Student: The target is the T6SS immunity protein Tdi1 C-terminal domain-containing protein from Micrococcales.

Target sequence: MVTFDRFTPHAPIAAETIEQFAEHAPAGAVEMWRDYGAGAVGSDQFVRVIDPARGRQMLDGSIPLPETVVPMFTTGLADVVVWAQSMFLLYTFRWGTLQFTRDLTLDELTERMQDPTILDEDFRRQPYPLAATRQGIPAHEECFGFVPLLALGGPNKVTHLQKMGLYEHIAVITQLAGAPRPTGYLFEDE

Starting nanobody, numbered sequentially: QVQLVESGGGLVQAGDSLRLACAASGIVDYILEAGWFRQAPGKEREYIARINDFSGKTYYADSVKGRYTISRDNAKNTAYLQMNSLKPEDTANYYCAANAFTYGRRTFEIRYYWGQGTQVTVSS

In silico complex, binder last:
Amino acid sequence: MVTFDRFTPHAPIAAETIEQFAEHAPAGAVEMWRDYGAGAVGSDQFVRVIDPARGRQMLDGSIPLPETVVPMFTTGLADVVVWAQSMFLLYTFRWGTLQFTRDLTLDELTERMQDPTILDEDFRRQPYPLAATRQGIPAHEECFGFVPLLALGGPNKVTHLQKMGLYEHIAVITQLAGAPRPTGYLFEDE
Amino acid sequence: QVQLVESGGGLVQAGDSLRLACAASGIVDYILEAGWFRQAPGKEREYIARINDFSGKTYYADSVKGRYTISRDNAKNTAYLQMNSLKPEDTANYYCAANAFTYGRRTFEIRYYWGQGTQVTVSS
């Protein structure tokens, strides 16, 4: 059962949307969507639970979206987590990488997404807290993006993060730098 | 289409070693993981070894840990299973398997491939 210690609601997810995605979603997703809706996880609101139908709409053209792919989370640094073929896929657009999970449930993933050490080490959250302190927490469909782009060789400096539209930023990265490349399994380095 | 072909099976004595090979042919975008299963007559299939194609990290079932070693030769697109200190209980049909991943801007598919198997028989 998915449980968030702290959750900031954004909007409910319609029952019709939940029914539409139930067949393809990981176990526990229907309950998570009903219990929490779309919103932000944790006091820093780095991880966001998203409406999967909105996610598919807005990510169209930026990542592959076969019918069975379920967008589930974003981050304040424009990462995206989808469920596909019994795996979670983490797109880290700023680095141009795609990572996969092995035998991980939604409960286990969401527990890890509430662990500060895991967020810093596996999701590379480090520049987000300072940017959020300086510029305010991004809204549900906003992120911090690097200008110039990290994916094109720009410096990894927190002072280069600017608050911007989440899905627009993802589209720009994928248009200029191409699709993220598979680089390994998430959490395998533990 | 990807085809996996095993070789190296045979009849050996208890305590002997064997090396199995699994050659992949065909068009492959990415291999995520390659591995070996075995199935003895009348028993369930057992996942005994796997190797992550990205990191090179390996996994072994307790039944074979310390005796078997999985490796890859990327230049030949071939996975190997070195089996040492063989026991009669290791008698089985051995299958290689791989998850292959097709990924691009519009394409995402993970497919699972198995070989036809190679018999290993360990006599007392």

Tutor: All the structures and binding effects here are computed predictions, not measurements.

Student: Is predicted binding gained or reduced with E109S, in the binder's CDR3?

Tutor: Neither; it's about unchanged. The mutation trades a negative charge for a small hydroxyl. Neither version settles into a reliable position on the target, so there are no contacts to interpret. The starting design remains the incumbent, meaning the best so far and the basis for the next design.

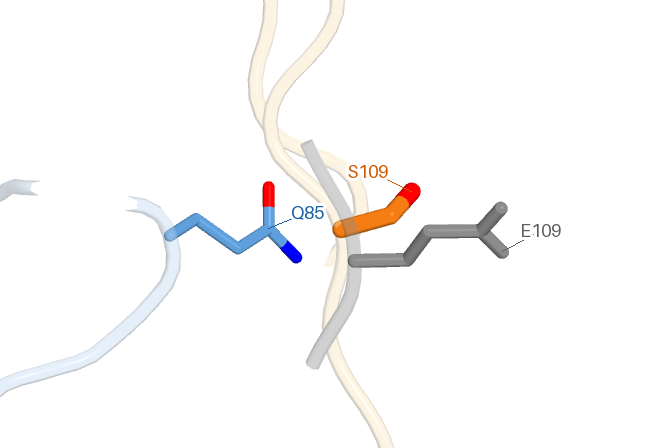
E109S is shown near target Q85, with the old side chain gray, the new one orange and the target blue. Only one of the repeated predictions is pictured each time, with dashes for its possible hydrogen bonds; only those that persist from model to model count as bonds in the text.

Student: Might the variant with N52S in CDR2, plus F101Y and F108G in CDR3, be expected to bind more poorly?

Tutor: Yes, poorer binding is expected. One polar side chain shrinks, one ring gains a hydroxyl, and another ring disappears. Losing that hydrophobic bulk could matter, but the binder's placement is uncertain before and after, and no single mutation can be blamed. All three are dropped.

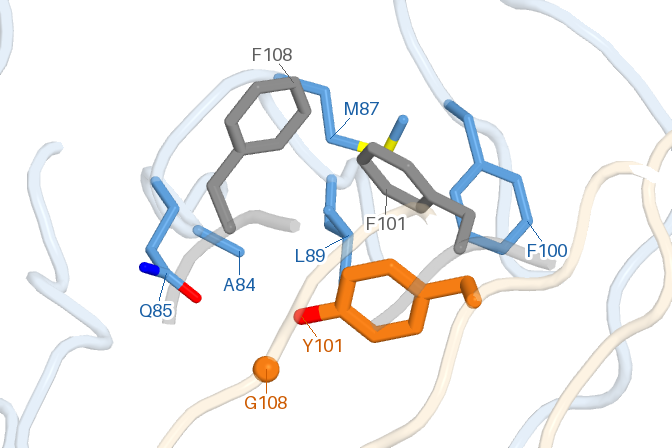
F108G and F101Y are shown with target A84, Q85, M87, L89 and F100, the old binder overlaid on the new pose.

Student: State how Y30H, in CDR1, alters the interaction with the target.

Tutor: It leaves the predicted interaction essentially unaltered. Histidine offers a smaller, more polar ring than tyrosine, but without a dependable binding mode I can't say what either touches. The incumbent stays.

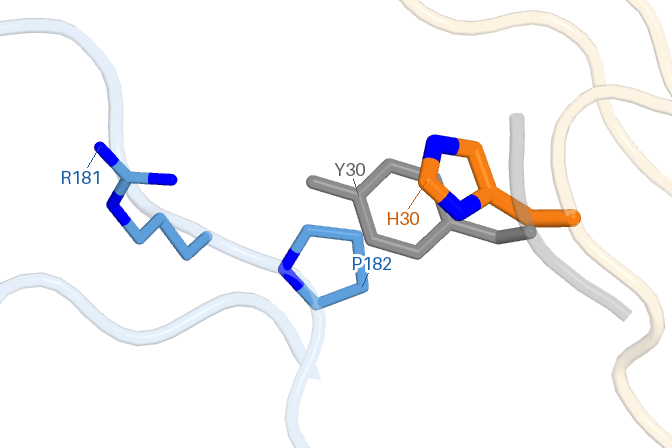
Y30H is shown beside target R181 and P182.

Student: In which direction do R50I in CDR2 and T107A in CDR3 push binding?

Tutor: Downward, in the prediction. The binder gives up a positive charge and a hydroxyl for two nonpolar side chains. Both complexes are too uncertain for contacts to explain the decline, and neither mutation is kept.

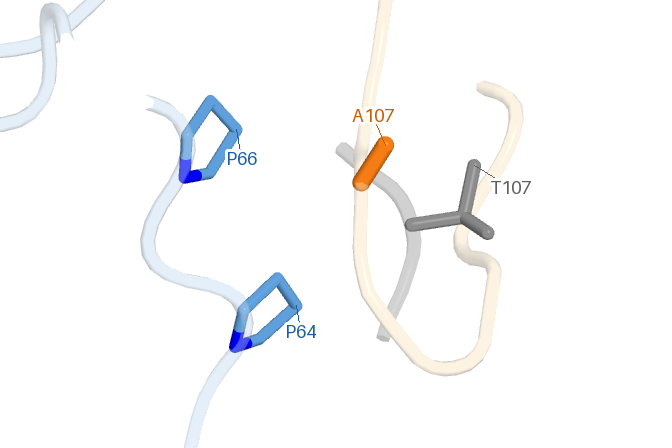
T107A is shown with target P64 and P66.

Student: Tell me whether the design with A100I, R106K and Y112D, all in CDR3, gains or loses affinity.

Tutor: It gains predicted affinity and becomes the incumbent. The binder now takes up a credible position on the target. Its K106 grazes target P66, while its I100 and D112 make no consistent contact across the interface. So little direct contact hardly explains the gain. The mutations may change how the loop presents its other residues, but that is an inference, and their contributions can't be separated.

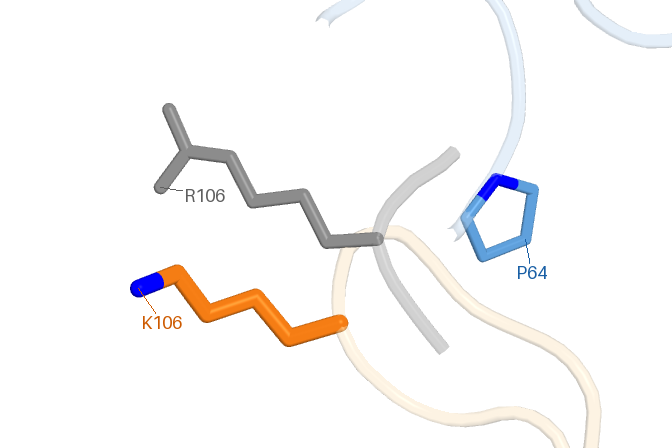
R106K is shown near target P64.

Student: Are Y30D in CDR1 and Y103D in CDR3 likely to make the binder stickier?

Tutor: No, it is predicted to be far less sticky. In the incumbent, Y30 rests against target P182. Binder Y103 lies against target P64 and L98 and hydrogen-bonds to the backbone of P180. With the aspartates, the complex is no longer well defined. Aromatic rings suit proline and leucine surfaces, whereas a carboxylate pays heavily to shed its water there. That plausibly explains the loss, though either mutation could dominate. Both are discarded.

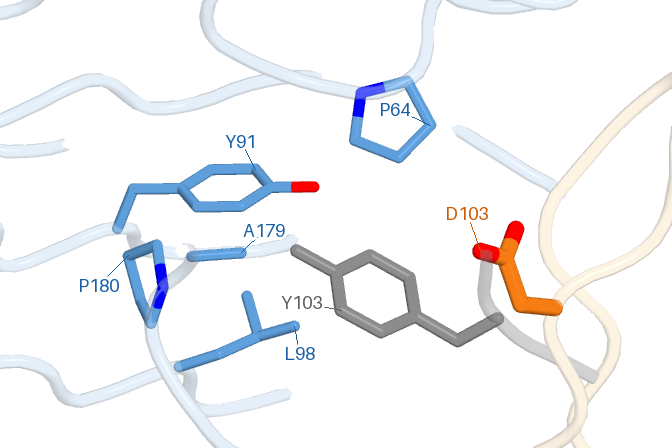
Y103D is shown among target P64, Y91, L98, A179 and P180.

Student: Is binding gained or reduced with L32M, N52R and I110H, one in each CDR?

Tutor: Greatly reduced, according to the prediction. Beforehand, binder L32 leans on target F100, binder N52 on target Y185, and binder I110 on target Q85, M87 and F100. Afterward, the binder has no trustworthy placement. Histidine may be too polar to replace isoleucine on that patch, arginine may crowd the tyrosine, or methionine may fit less snugly than leucine. The design doesn't distinguish these possibilities, and the incumbent stands.

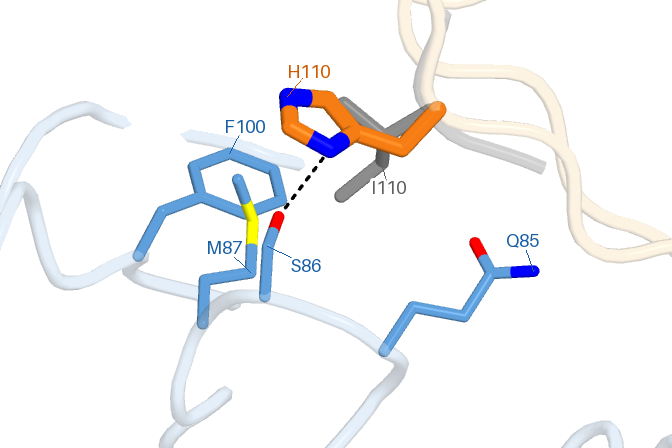
I110H is shown with target Q85, S86, M87 and F100.

Student: Might E33D, in CDR1, be expected to weaken binding?

Tutor: No; this design is expected to bind better. Binder E33 forms a salt bridge with target R102. D33 keeps it and adds a hydrogen bond to target Y185. Elsewhere, binder R50 comes to rest against target R102, and the backbone of binder I110 gains a hydrogen bond to target Q85.

This mutation comes alone, so it earns the credit. Aspartate carries the same charge on a chain one carbon shorter, which seems to let the surfaces fit together better. D33 is carried forward.

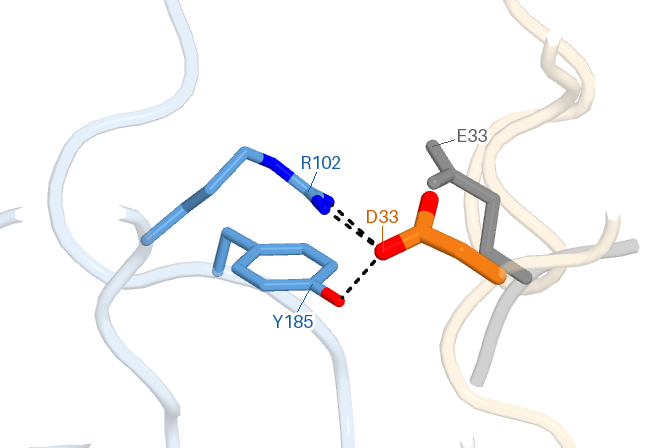
E33D is shown with target R102 and Y185.

Student: State how R50K in CDR2, with N99Y and T107I in CDR3, alters the interaction.

Tutor: The modelled interaction is sharply diminished. Binder K50 still puts a positive charge near target R102, but lacks the packing that arginine provides. Binder Y99 contacts target M87 more fully than asparagine does, and binder I107 brushes target P66 as well as P64. Meanwhile, hydrogen bonds disappear between binder Y103 and the target's P180 backbone, and between the binder's I110 backbone and target Q85.

Perhaps the bulkier residues displace CDR3, or lysine keeps the repulsion without the compensation. None of the three is retained.

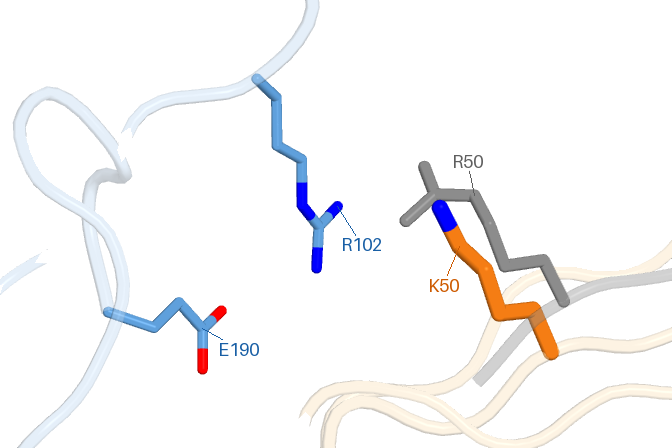
R50K is shown with target R102 and E190.

Student: In which direction do V28I in CDR1 and T107S in CDR3 push binding?

Tutor: Upward, as modelled, and both join the incumbent. Neither valine nor isoleucine at binder position 28 engages the target consistently. At 107, threonine skims target P64, and serine skims both P64 and P66. The earlier isoleucine also reaches both prolines, so that light touch is a weak explanation. The contacts leave this gain unexplained.

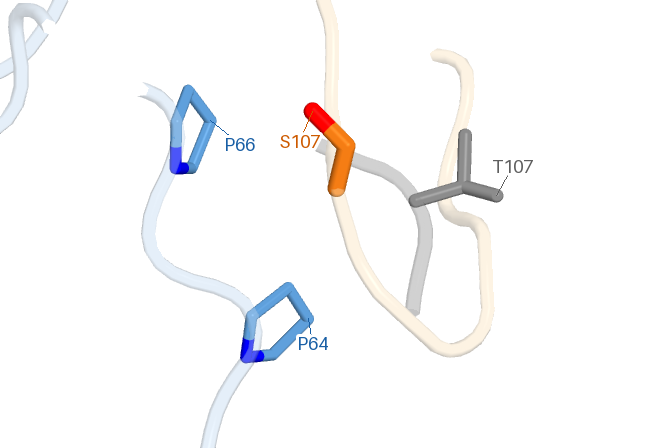
T107S is shown beside target P64 and P66.

Student: Tell me whether combining Y30D in CDR1 with S107G and F108Y in CDR3 gains or loses affinity.

Tutor: It loses a great deal of predicted affinity. The incumbent's F108 nestles among target P64, P66, V69, A84 and L89, a thoroughly nonpolar group, and its Y30 covers target P182. The new design has no convincing docked arrangement. A hydroxyl may be unwelcome at 108, glycine may loosen the loop, and aspartate removes the ring at 30. Y30D has now featured in two large losses, though never alone. The incumbent is unchanged.

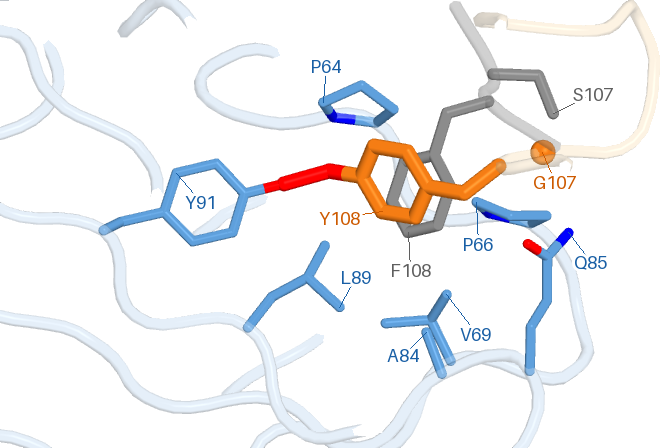
F108Y and S107G are shown with target P64, P66, V69, A84, Q85, L89 and Y91.

Student: Are N99K and Y103V, both in CDR3, likely to make the binder stickier?

Tutor: Yes, it is predicted to be stickier, and this becomes the incumbent. Binder K99 lies against target M87, which N99 only grazes; lysine's hydrocarbon stem can serve as a packing surface. Binder Y103 contacts target P64, L98, A179 and P182 and hydrogen-bonds to the P180 backbone, whereas V103 keeps only a faint touch on P64. Binder S55 also loses a hydrogen bond to target E188.

However, binder K106 gains a backbone-to-backbone hydrogen bond with target L65. The pair may let CDR3 settle closer to that target loop, though neither mutation can claim it alone. The large ring at 103 is evidently dispensable here, so any harm from the earlier Y103D may owe more to its charge.

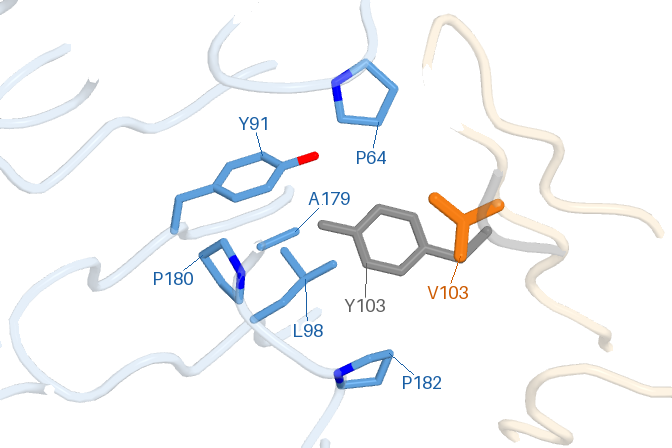
Y103V is shown among target P64, Y91, L98, A179, P180 and P182.

Student: Is binding gained or reduced with Y30F in CDR1 and F108Y in CDR3?

Tutor: Predicted binding is reduced by a wide margin. Binder F30 still sits on target P182 but loses the tyrosine's hydrogen bond to target R181. Binder Y108 gains a hydrogen bond to target Y91 and keeps most of its nonpolar neighbors, but loses target V69. Other contacts go too: binder D33's hydrogen bond to target Y185, binder F54's packing against target P182, and binder K106's backbone bond to target L65.

My inference is that accommodating the hydroxyl at 108 shifts the binder, although Y30F could contribute. A new hydrogen bond need not make up for a disturbed fit. Both mutations are rejected.

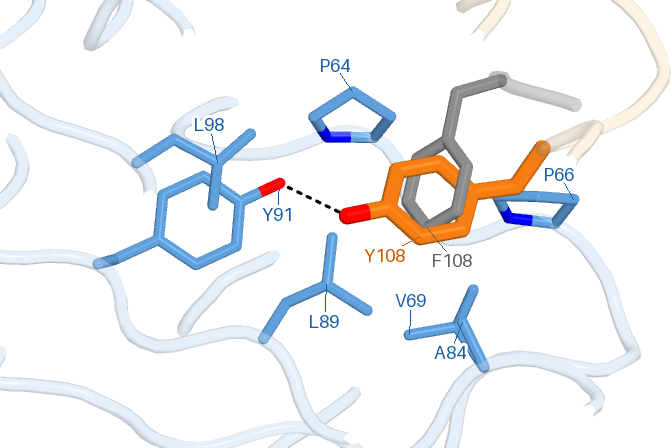
F108Y is shown with target P64, P66, V69, A84, L89, Y91 and L98.

Student: Might the design with R50H in CDR2 and S107Y in CDR3 be expected to bind more poorly?

Tutor: Yes, poorer binding is expected. Despite their like charges, binder R50 lies against target R102, and in this incumbent it also forms a salt bridge with target D189. Histidine loses that bridge and scarcely reaches R102. Binder Y107 keeps a light touch on target P64 but not P66, and the backbone bond between binder K106 and target L65 disappears. Lost reach at 50 or excess bulk at 107 could be responsible. Neither mutation is kept.

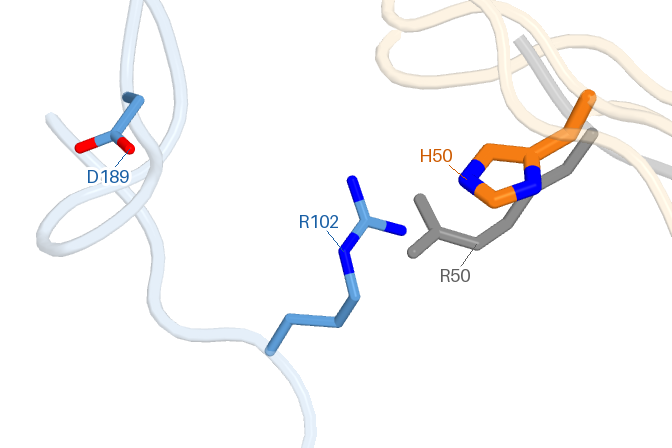
R50H is shown with target R102 and D189.

Student: State how Y30H, in CDR1, alters the interaction when made on the present incumbent.

Tutor: It leaves the computed interaction about as strong. Binder H30 preserves the contact with target P182 while giving up the hydrogen bond to target R181. That suggests the ring matters more than the bond. It also points toward F108Y as the likelier culprit in its pairing with Y30F, without proving it. The incumbent keeps Y30.

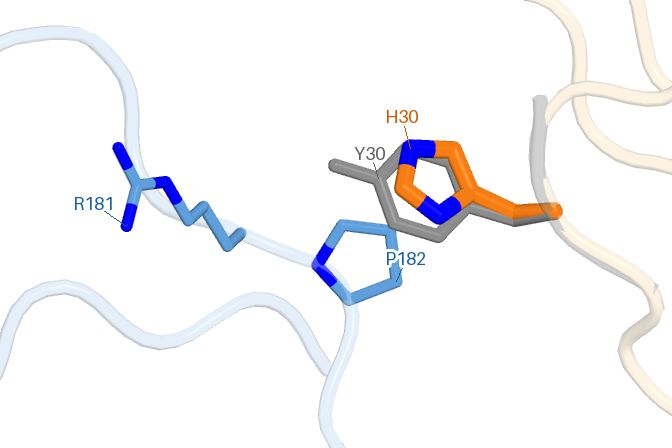
Y30H is shown with target R181 and P182.

Student: In which direction does D53G, in CDR2, push binding?

Tutor: Upward, by the prediction, so it is kept. Binder position 53 has no persistent target contact as either residue, but its neighbors gain some. Binder F54 now also presses against target F100 and Y185, and binder S55 hydrogen-bonds to target E190. Glycine permits backbone angles that other residues disfavor, so it may let the loop turn toward the target. Removing the charge could also help.

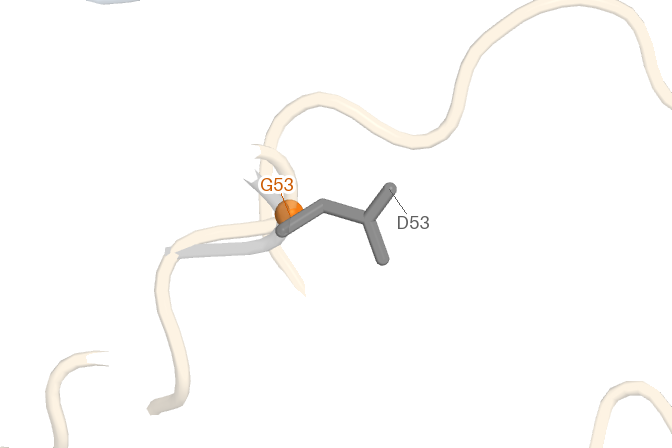
D53G is shown with no target residue near enough to be drawn.

Student: Which design is best overall?

Tutor: The one that adds D53G to V28I, E33D, N99K, A100I, Y103V, R106K, T107S and Y112D. It is predicted to bind far better than the start, with a confidently modelled interface.

Its sequence is: QVQLVESGGGLVQAGDSLRLACAASGIIDYILDAGWFRQAPGKEREYIARINGFSGKTYYADSVKGRYTISRDNAKNTAYLQMNSLKPEDTANYYCAAKIFTVGRKSFEIRDYWGQGTQVTVSS

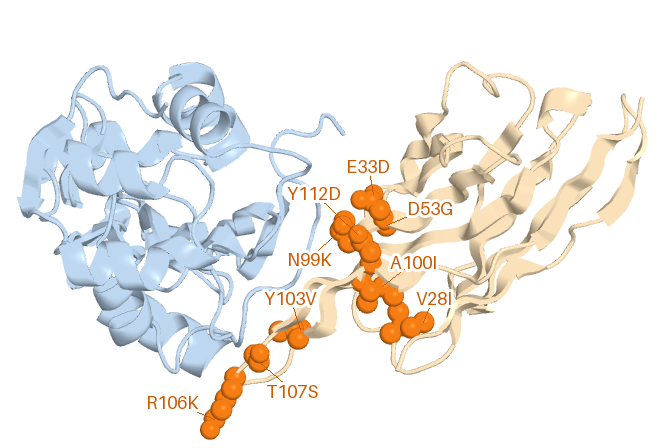
The whole final complex is shown with the target pale blue, the binder pale orange and the side chains that differ from the start as orange spheres.

Student: What does this target want from a binder?

Tutor: The predictions favor hydrophobic coverage of its strands and the nearby prolines. In CDR3, that means phenylalanine at 108 against target P64, P66, V69, A84 and L89, and phenylalanine at 101 against target L98, F100 and P182. Binder I110 covers target M87 and F100, with binder K99 also on M87. From the other loops, binder L32 and F54 meet target F100 and Y185, and F54 extends along target P182 to G184. A ring at binder position 30, tyrosine or histidine, suits target P182.

Among polar contacts, they favor a short acid at binder position 33, pairing with target R102 and Y185. The best design also keeps binder R50 against target R102, binder S55 bonded to target E190, and the backbone of binder K106 bonded to that of target L65. Glycine at binder position 53 appears to help its neighbors engage.

They argue against aspartate at binder positions 30 and 103, tyrosine or glycine at 108, histidine at 110, bulk at 107 and replacing R50. Each of those cautions comes from designs with several mutations, so each is less certain than the predicted benefit of D33 or G53.